The target was tubulin-specific chaperone A from Trichonephila.

Target sequence: MDAETAKALRGRAKAALTGTKNFIEKDEQIFNNNNISNKLEKLELIYTEFDQADAALPFESSEMEEFEAKYYETKAKLQNILENLSVRTNVYMIIQMCF

Starting nanobody, numbered sequentially along the chain: QVQLQESGGGLVQAGGSLRLSCAGSGRTVSTYDMAWFRQAPGKEREFVSSILWDVDETVYRDSVKGRFTIARDNAANAVYLQMNSLKPEDTAVYYCAAADDYGPFDYWGQGTQVTVSS

Computed backbone of the complex, before any changes:
């Protein structure tokens, strides 16, 4: 990919990661298995797009260290929310209907 | 389930104009970041232009800035690319793309061919 495409895609991936963090931090946000699982899937696509775009730019301009720190923090928060939802759903025996 | 369909491609002489359209399903155009990419045969796909959902801001590739204009029509649930002063190097398949929930561009149309003859 050329440098202008890489800059555009890297910029979008950074904005997307910030948007995922904002989703987690909304006061009115209701979490469920569907929306947390969707965010985890999107987060992996965001990481892949960032990695490919950042690799196409000069090494001196790499932003991977800063991005990866925020990515792991955000992913851990999403995974923790999902685990808590899954435990709660198992107690109510709803998970068997979703497998 | 996001569906995007491009139209408006064709053959045009250098210096001419074309207007590409991208029709989206549901409320895609009003709630997603929309972009145009292009790919010439044997080349990598490249970014052309985008219009951001939350700030309605436009971004252009340097080589098209001043010649191309991206616009959104929320009532029609469509995004447009007005292409003026076309050059042979603009020849490509043009793709509409969408990014939801501040995600990556992971929804794509099938593309429309633009051919600029010298």
């Amino acid at each position: 990919m050329d440098a202008e495409t890489a800059k555009a895609l890297r910029g979008r991936a950074k904005a997307a990661l910030t948007g995922t963090k904002n989703f987690i931090e909304k006061d009115e946000q209701i979490f469920n298995n569907n929306n947390i699982s969707n965010k985890l899937e999107k987060l992996e696509l965001i990481y892949t797009e960032f990695d490919q775009a950042d690799a196409a730019l000069p090494f001196e301009s790499s932003e991977m260290e800063e991005f990866e720190a925020k990515y792991y923090e955000t992913k851990a928060k999403l995974q923790n929310i999902l685990e808590n939802l899954s435990v709660r759903t198992n107690v109510y025996m709803i998970i068997q209907m979703c497998f | 389930q996001v569906q995007l369909q491009e139209s408006g491609g064709g053959l045009v002489q250098a210096g001419g104009s074309l207007r590409l359209s991208c029709a989206g399903s549901g409320r895609t155009v009003s709630t997603y970041d929309m972009a145009w990419f292009r790919q010439a045969p044997g080349k990598e796909r490249e970014f052309v232009s985008s219009i951001l959902w939350d700030v309605d801001e436009t971004v252009y590739r340097d080589s098209v800035k001043g010649r191309f204009t991206i616009a959104r029509d929320n009532a029609a649930n469509a995004v447009y690319l007005q292409m003026n002063s076309l050059k042979p190097e603009d020849t490509a398949v043009y793709y509409c793309a969408a990014a939801d929930d501040y995600g990556p561009f992971d929804y794509w149309g099938q593309g429309t061919q633009v051919t600029v003859s010298s």

Every structure and outcome described here was computed, not measured.

The first mutant carried D100E, Y102S, P104W and D106Q in the binder's CDR3. In the starting design, the first parent, D100 formed a salt bridge with target K42, Y102 lay against target A16 and G19, P104 rested on target L45 and E49, and D106 grazed target K42 and L45. The mutant ranked worse. It could not be placed reliably on the target, so contacts offered no explanation.

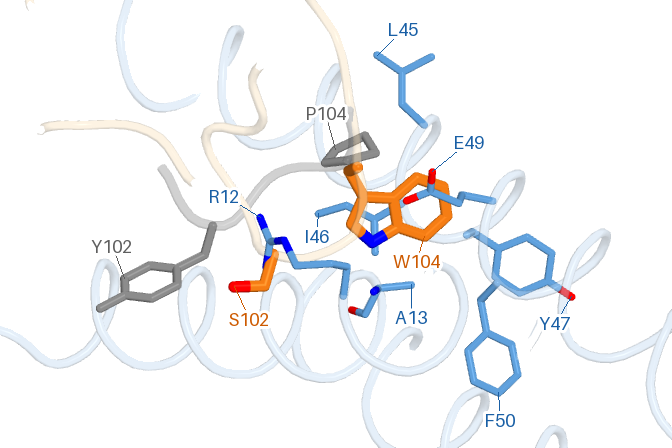
Y102S and P104W on the parent's pose near target R12, L45 and E49, with old side chains gray, new ones orange and target residues blue. Here and below, any dashes link polar atoms that lie close in one sampled model; only those that persist from model to model count as bonds in the text.

L52W, A99K, G103F and Y107S came next. The backbone of binder G103 hydrogen-bonded to target R12, A99 and Y107 brushed target R12 and K42 respectively, and L52 had no lasting contact. Predicted binding was far weaker, and the pose was uncertain. A lysine beside the target's arginine may have added charge repulsion.

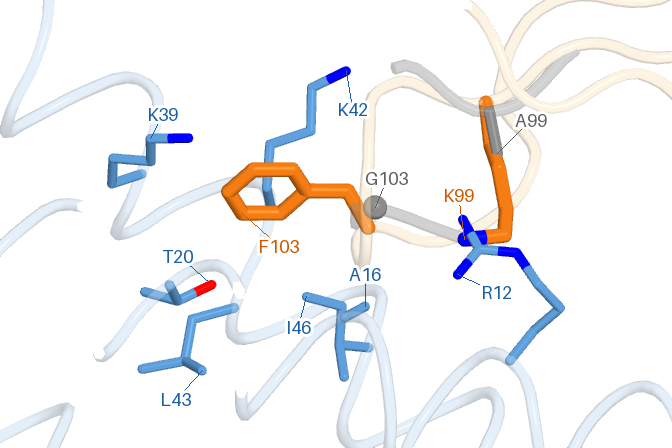
A99K and G103F on the parent's pose, with target R12, A16, K39 and K42.

D101S and F105Y changed an aspartate that paired with target K39 and a phenylalanine that leaned on target R12. This pair ranked far worse. No dependable pose emerged. Serine cannot form a salt bridge and tyrosine adds a hydroxyl that needs a partner or water, so either could have contributed.

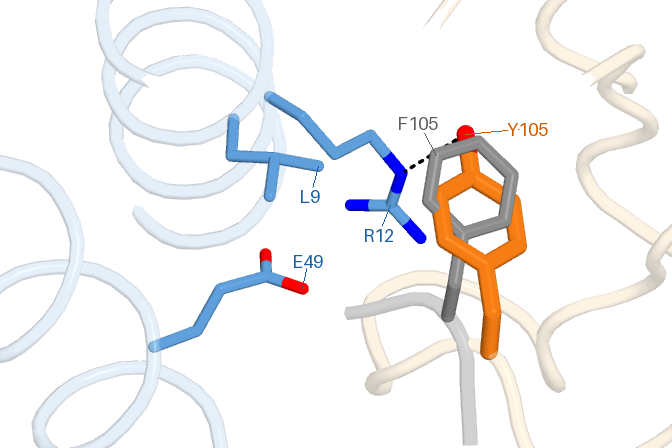
F105Y with target L9, R12 and E49.

D100E, D101M, Y102M and F105Q altered much of CDR3. The aspartates had bridged to target K42 and K39, Y102 had covered target A16 and G19, and F105 had met target R12. The result was much weaker predicted binding, without a settled pose. Losing both rings plausibly removed broad surfaces that helped seat the loop.

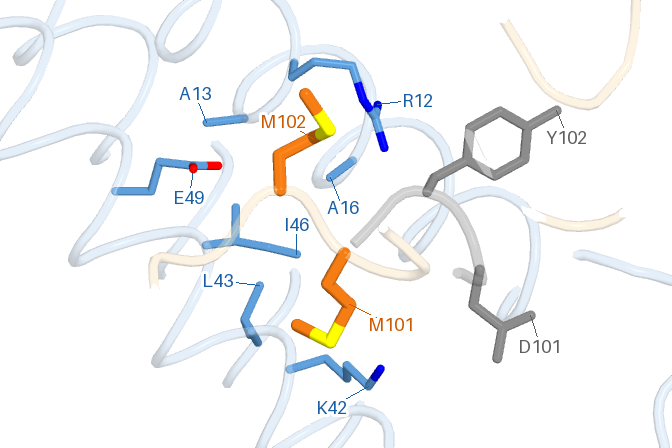
Y102M and D101M on the parent's pose, with target R12, A16, K42 and I46.

E57I, at a CDR2 position with no regular target partner, was combined with D101S, at the aspartate facing target K39. The mutant ranked far below the parent and had no clear placement. Both mutations removed negative charge, which may have mattered against a site bearing target R12, K39 and K42.

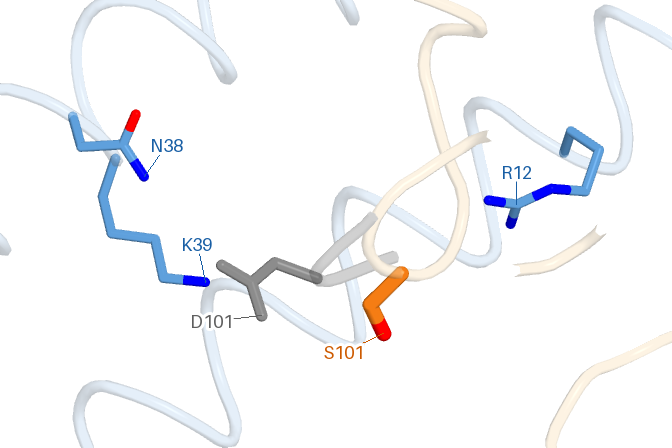
D101S on the parent's pose, with target R12, N38 and K39.

Another mutant joined T28I and T31N in CDR1 to D100R and D101S. Neither threonine consistently touched the target, whereas the aspartates paired with its K42 and K39. Predicted binding fell steeply, leaving the new contacts unknown. An arginine in place of an acid could have turned attraction to those lysines into repulsion.

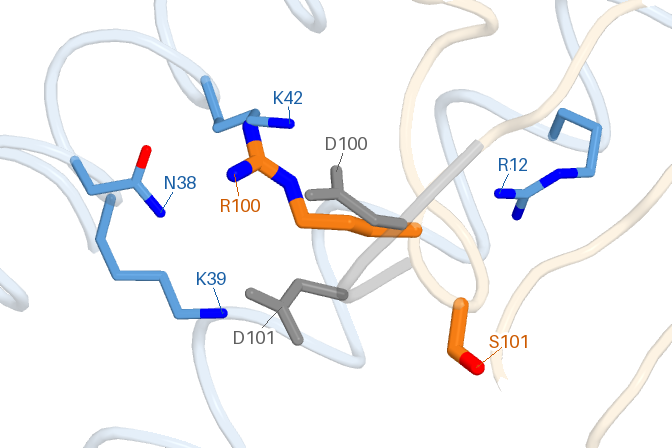
D101S and D100R on the parent's pose, with target K39 and K42.

F105Q and D106V replaced the binder's ring against target R12 and an acid at the edge of target K42 and L45. The design ranked far worse, with no trustworthy pose. An aromatic face can lie favorably against arginine's flat, charged end, and glutamine may have been a poor substitute.

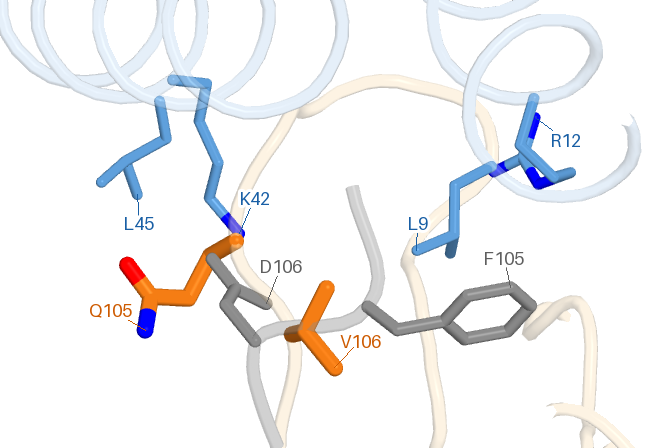
F105Q and D106V on the parent's pose, with target L9, R12, K42 and L45.

D33E and Y102W enlarged two binder residues: the CDR1 acid paired with target R12, and the ring on target A16 and G19. Predicted binding was weaker. E33 kept the salt bridge and W102 covered the same small residues, so the contacts did not explain the loss.

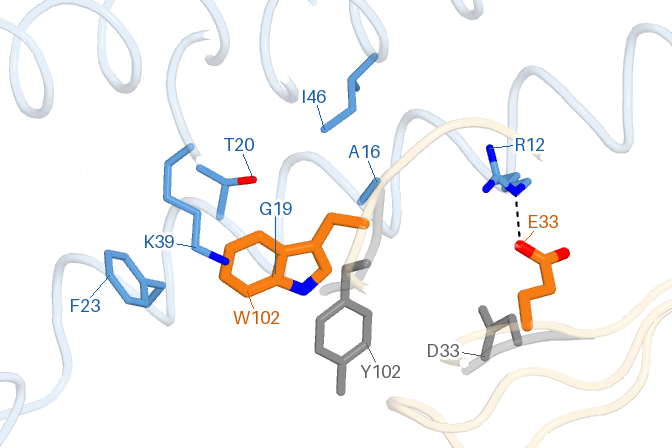
Y102W and D33E with target R12, A16, G19 and F23.

D100R and D101A changed only the binder's partners for target K42 and K39. The mutant ranked much worse and could not be positioned with confidence. With neither salt bridge possible and a positive charge added, the result suggested that this parent relied on an acidic CDR3 facing the lysines.

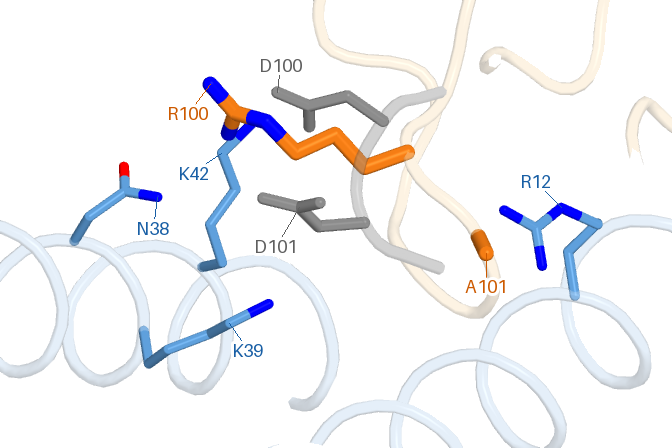
D101A and D100R on the parent's pose, with target K39 and K42.

V29L, Y32H, E57G and D101S followed. Of the old residues, only D101 had a steady partner, target K39. The ranking was about the same, and the parent was kept. In a shifted pose, S101 grazed target K42, while binder D100 lost K42 and Y102 left target G19. Binder D54 now bridged to target K39, and binder F47 and L52 reached target L9 and A15 respectively. These gains apparently offset the losses, so D101 was replaceable in some settings.

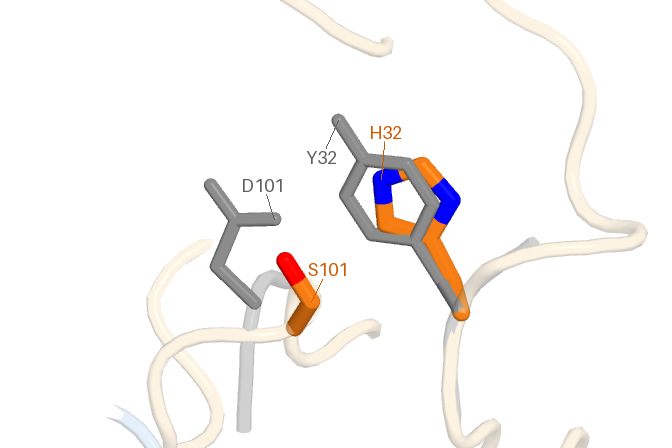
D101S and Y32H, with the parent laid onto the new pose and no target residue near enough to draw.

D33N, D101Y, Y102N and F105M affected the binder's salt bridges to target R12 and K39, along with its rings on target A16, G19 and R12. Binding was predicted to be far weaker. The pose was unresolved, perhaps because charge pairing and aromatic packing were disturbed together.

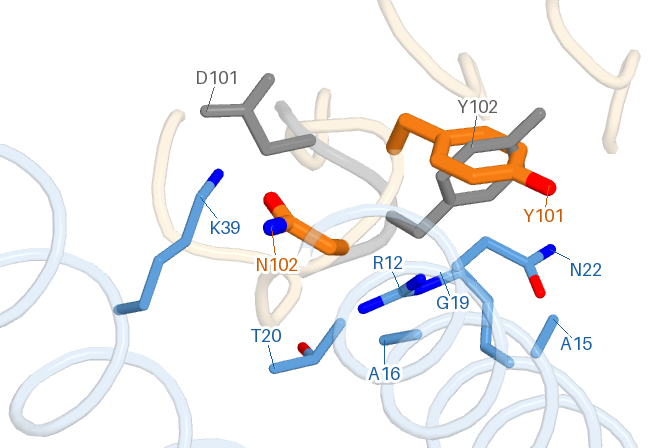
Y102N and D101Y with target R12, A16, G19 and K39.

P104I and D106S replaced the proline on target L45 and E49 and the aspartate skimming target K42 and L45. This mutant ranked far worse and gave no reliable pose. Proline restricts the backbone and may have held CDR3 in shape, though its effect was not isolated.

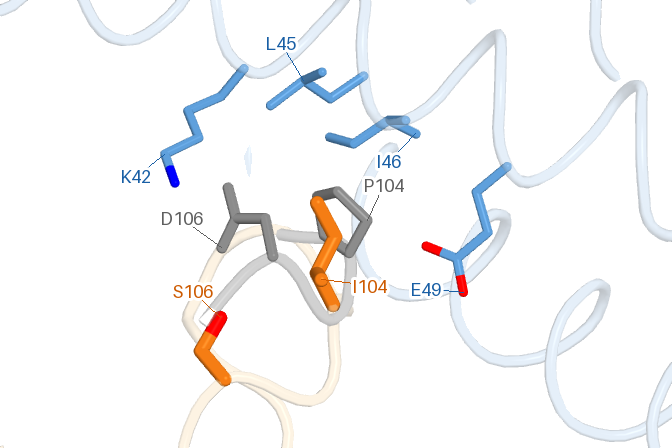
P104I and D106S with target K42, L45, I46 and E49.

L52Q, D101S, G103W and F105Y were tried together. Binder L52 had no stable contact, D101 paired with target K39, and both the G103 backbone and the F105 ring engaged target R12. The mutant ranked better and became the parent.

The pose shifted, with W103 lying against target L9, T48 and E49 and Y105 hydrogen-bonding to target R12. Q52 and S101 lightly touched target K42 and L45 respectively. Binder F47 gained target L9, V59 gained target R12, and D54 bridged to target K42, while the salt bridges of binder D33 and D100 and the contact of Y102 with target G19 disappeared. Since D101S with F105Y had ranked far worse, the rescue came from L52Q, G103W or both. The tryptophan's broad packing made it the likelier contributor.

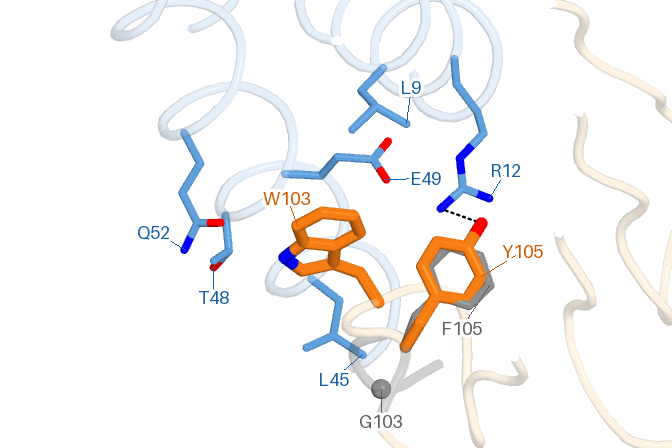
G103W and F105Y, with the previous binder laid onto the new pose, near target L9, R12, T48 and E49.

On this parent, Q52L, W103G and Y105F restored starting residues, and D100R was added. Q52 had brushed target K42, W103 had covered target L9, T48 and E49, Y105 had bonded to target R12, and D100 had no steady partner. Predicted binding became far weaker, with no clear pose. Loss of the tryptophan's surface was one plausible cause.

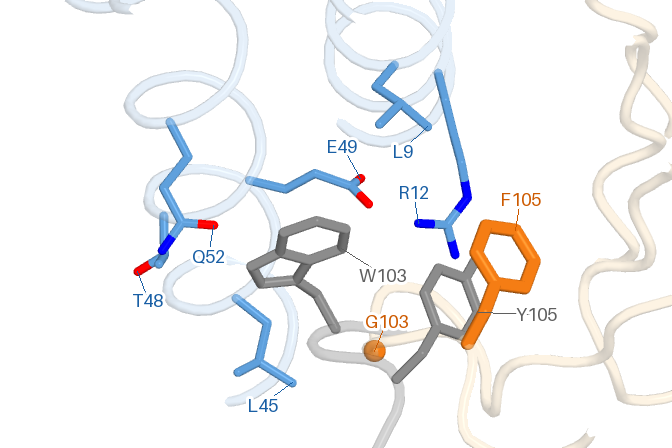
W103G and Y105F with target L9, R12, T48 and E49.

T28I, Y32H, Q52L and D100R changed binder positions with little target contact, just Q52's light touch on target K42. The mutant ranked worse. L52 settled against target R12 and A16, and binder E57, V59 and W103 gained contacts with target A15, A8 and the L45 backbone respectively. However, hydrogen bonds from binder E44 to the target M1 backbone and from the binder Y102 backbone to target R12 were lost. Those losses, or the added positive charge, may have outweighed the gains.

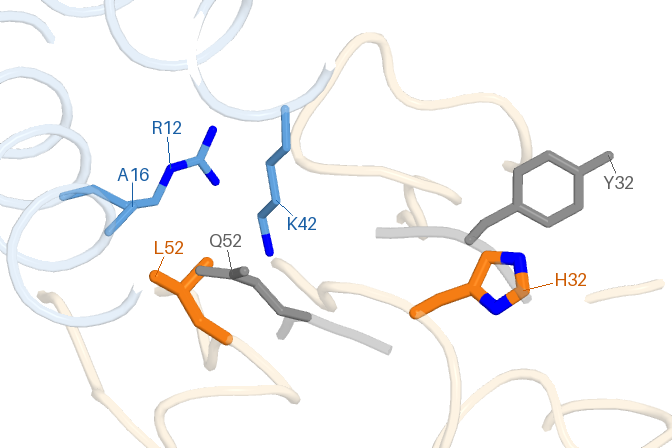
Q52L and Y32H with target R12, A16 and K42.

E57I and P104M replaced a glutamate grazing target A15 and a proline that no longer had a steady target contact. The pair ranked far below the parent, and its placement was uncertain. As with the earlier proline replacements, a change in loop shape was a reasonable guess, since a residue can support an interface without touching it.

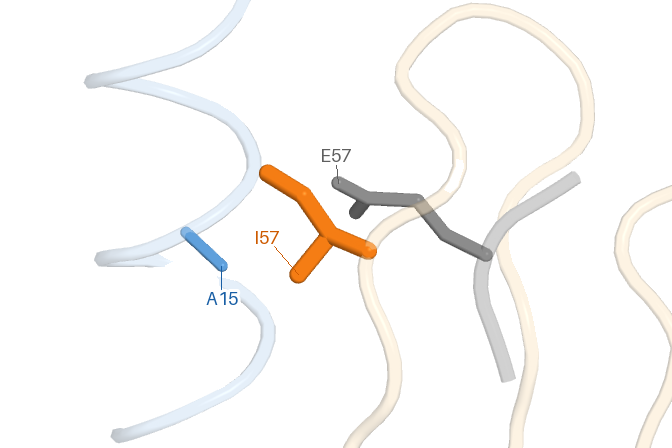
E57I beside target A15.

Q52Y, E57G, S101P and W103P came next. The first three positions had lightly touched target K42, A15 and L45 respectively, while W103 lay on target L9, T48 and E49. Much weaker binding was predicted. The binder moved, putting P103 against target R12, I46 and E49, with Y52 and P101 making only glancing contacts and G57 none that lasted. Binder D33 regained target R12, among other gains, but the contacts acquired earlier by F47, D54 and V59 were lost. The added prolines may have reshaped CDR3 while offering less surface than tryptophan.

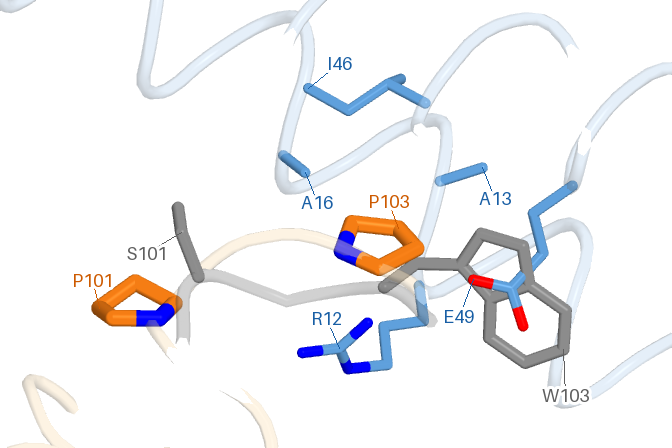
W103P and S101P, with the parent laid onto the new pose, near target R12, A16, I46 and E49.

E57I and Y105F changed the binder's glutamate near target A15 and its tyrosine hydrogen-bonded to target R12. Predicted binding was stronger, and this mutant became the parent. I57 still only grazed A15, F105 rested against R12, binder D33 recovered its salt bridge to that arginine, and binder V59 gained target A8. The arginine may have been better served by a plain ring and an acid than by a hydroxyl, although neither mutation was tested alone.

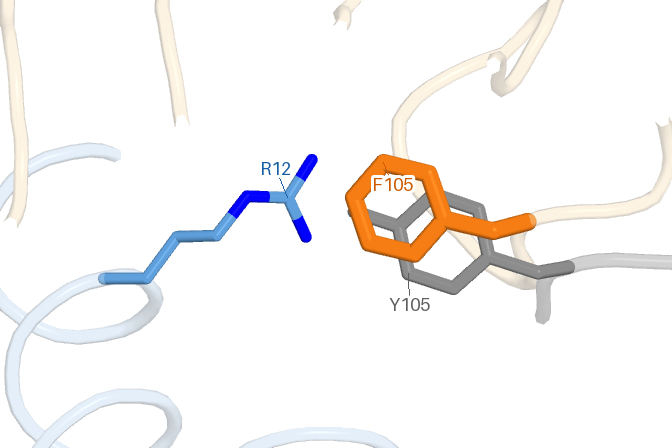
Y105F beside target R12.

D33G and S101Q replaced the acid paired with target R12 and the serine brushing target L45. The ranking was essentially unchanged, so the parent stayed. G33 made no steady contact, but Q101 lay against L45, and binder Y32 and V55 reached target K42 and G19 respectively. The new packing seemed to compensate for the salt bridge.

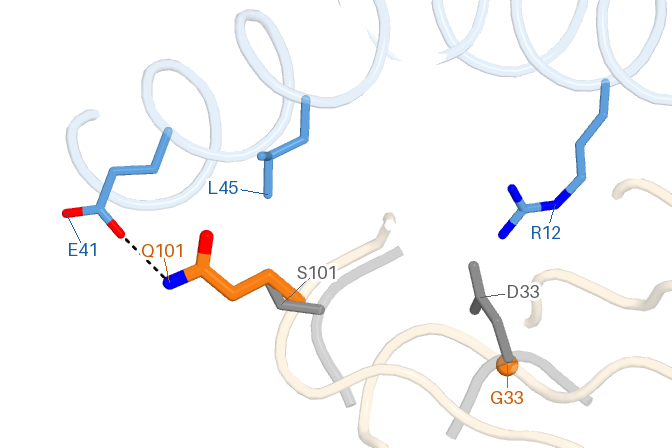
S101Q and D33G with target R12, E41 and L45.

The best design carried L52Q, E57I, D101S and G103W. It ranked far better than the start, and its interface was predicted with confidence.

Final sequence: QVQLQESGGGLVQAGGSLRLSCAGSGRTVSTYDMAWFRQAPGKEREFVSSIQWDVDITVYRDSVKGRFTIARDNAANAVYLQMNSLKPEDTAVYYCAAADSYWPFDYWGQGTQVTVSS

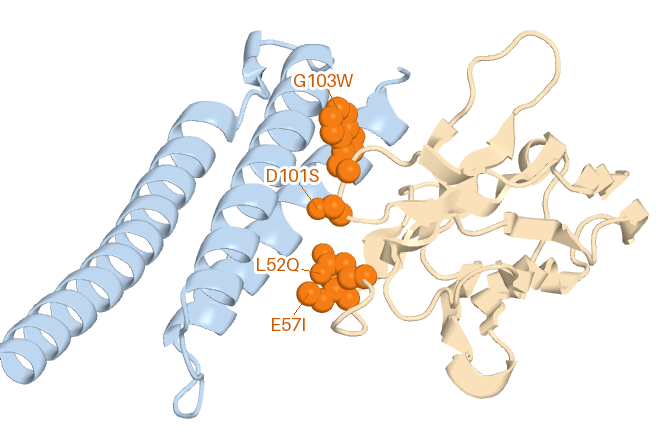
The final complex, with the target pale blue, the binder pale orange and side chains that differ from the start as orange spheres.

The predictions favored a binder that surrounded target R12 and laid aromatic side chains on the neighboring helical surface. Binder Y102 was central in the final pose, packing against target R12, A16, K42, L45, I46 and E49 and hydrogen-bonding with R12, E49 and the A13 backbone. Phenylalanine at binder position 105, valine at 59 and aspartate at 33 also met R12, though the acid appeared replaceable when packing grew elsewhere. Tryptophan at 103, against target E49, was favored together with Q52, as that pair alone separated the best design from the much lower-ranked mutant carrying E57I and D101S.

The binder's framework, never mutated, held the target's N-terminal end. Aromatic F47 covered target T5, A8 and L9, basic R61 paired with target D2 and E4, acidic D62 paired with target K7, and S63 hydrogen-bonded to target E4.

The predictions disfavored every mutant that replaced binder Y102 or P104, removed the ring at 105, or put arginine at 100. Each of these came with other mutations, so they are cautions rather than isolated effects. E57I and D101S appeared in both better- and worse-ranked mutants, and are best judged together with the residues around them.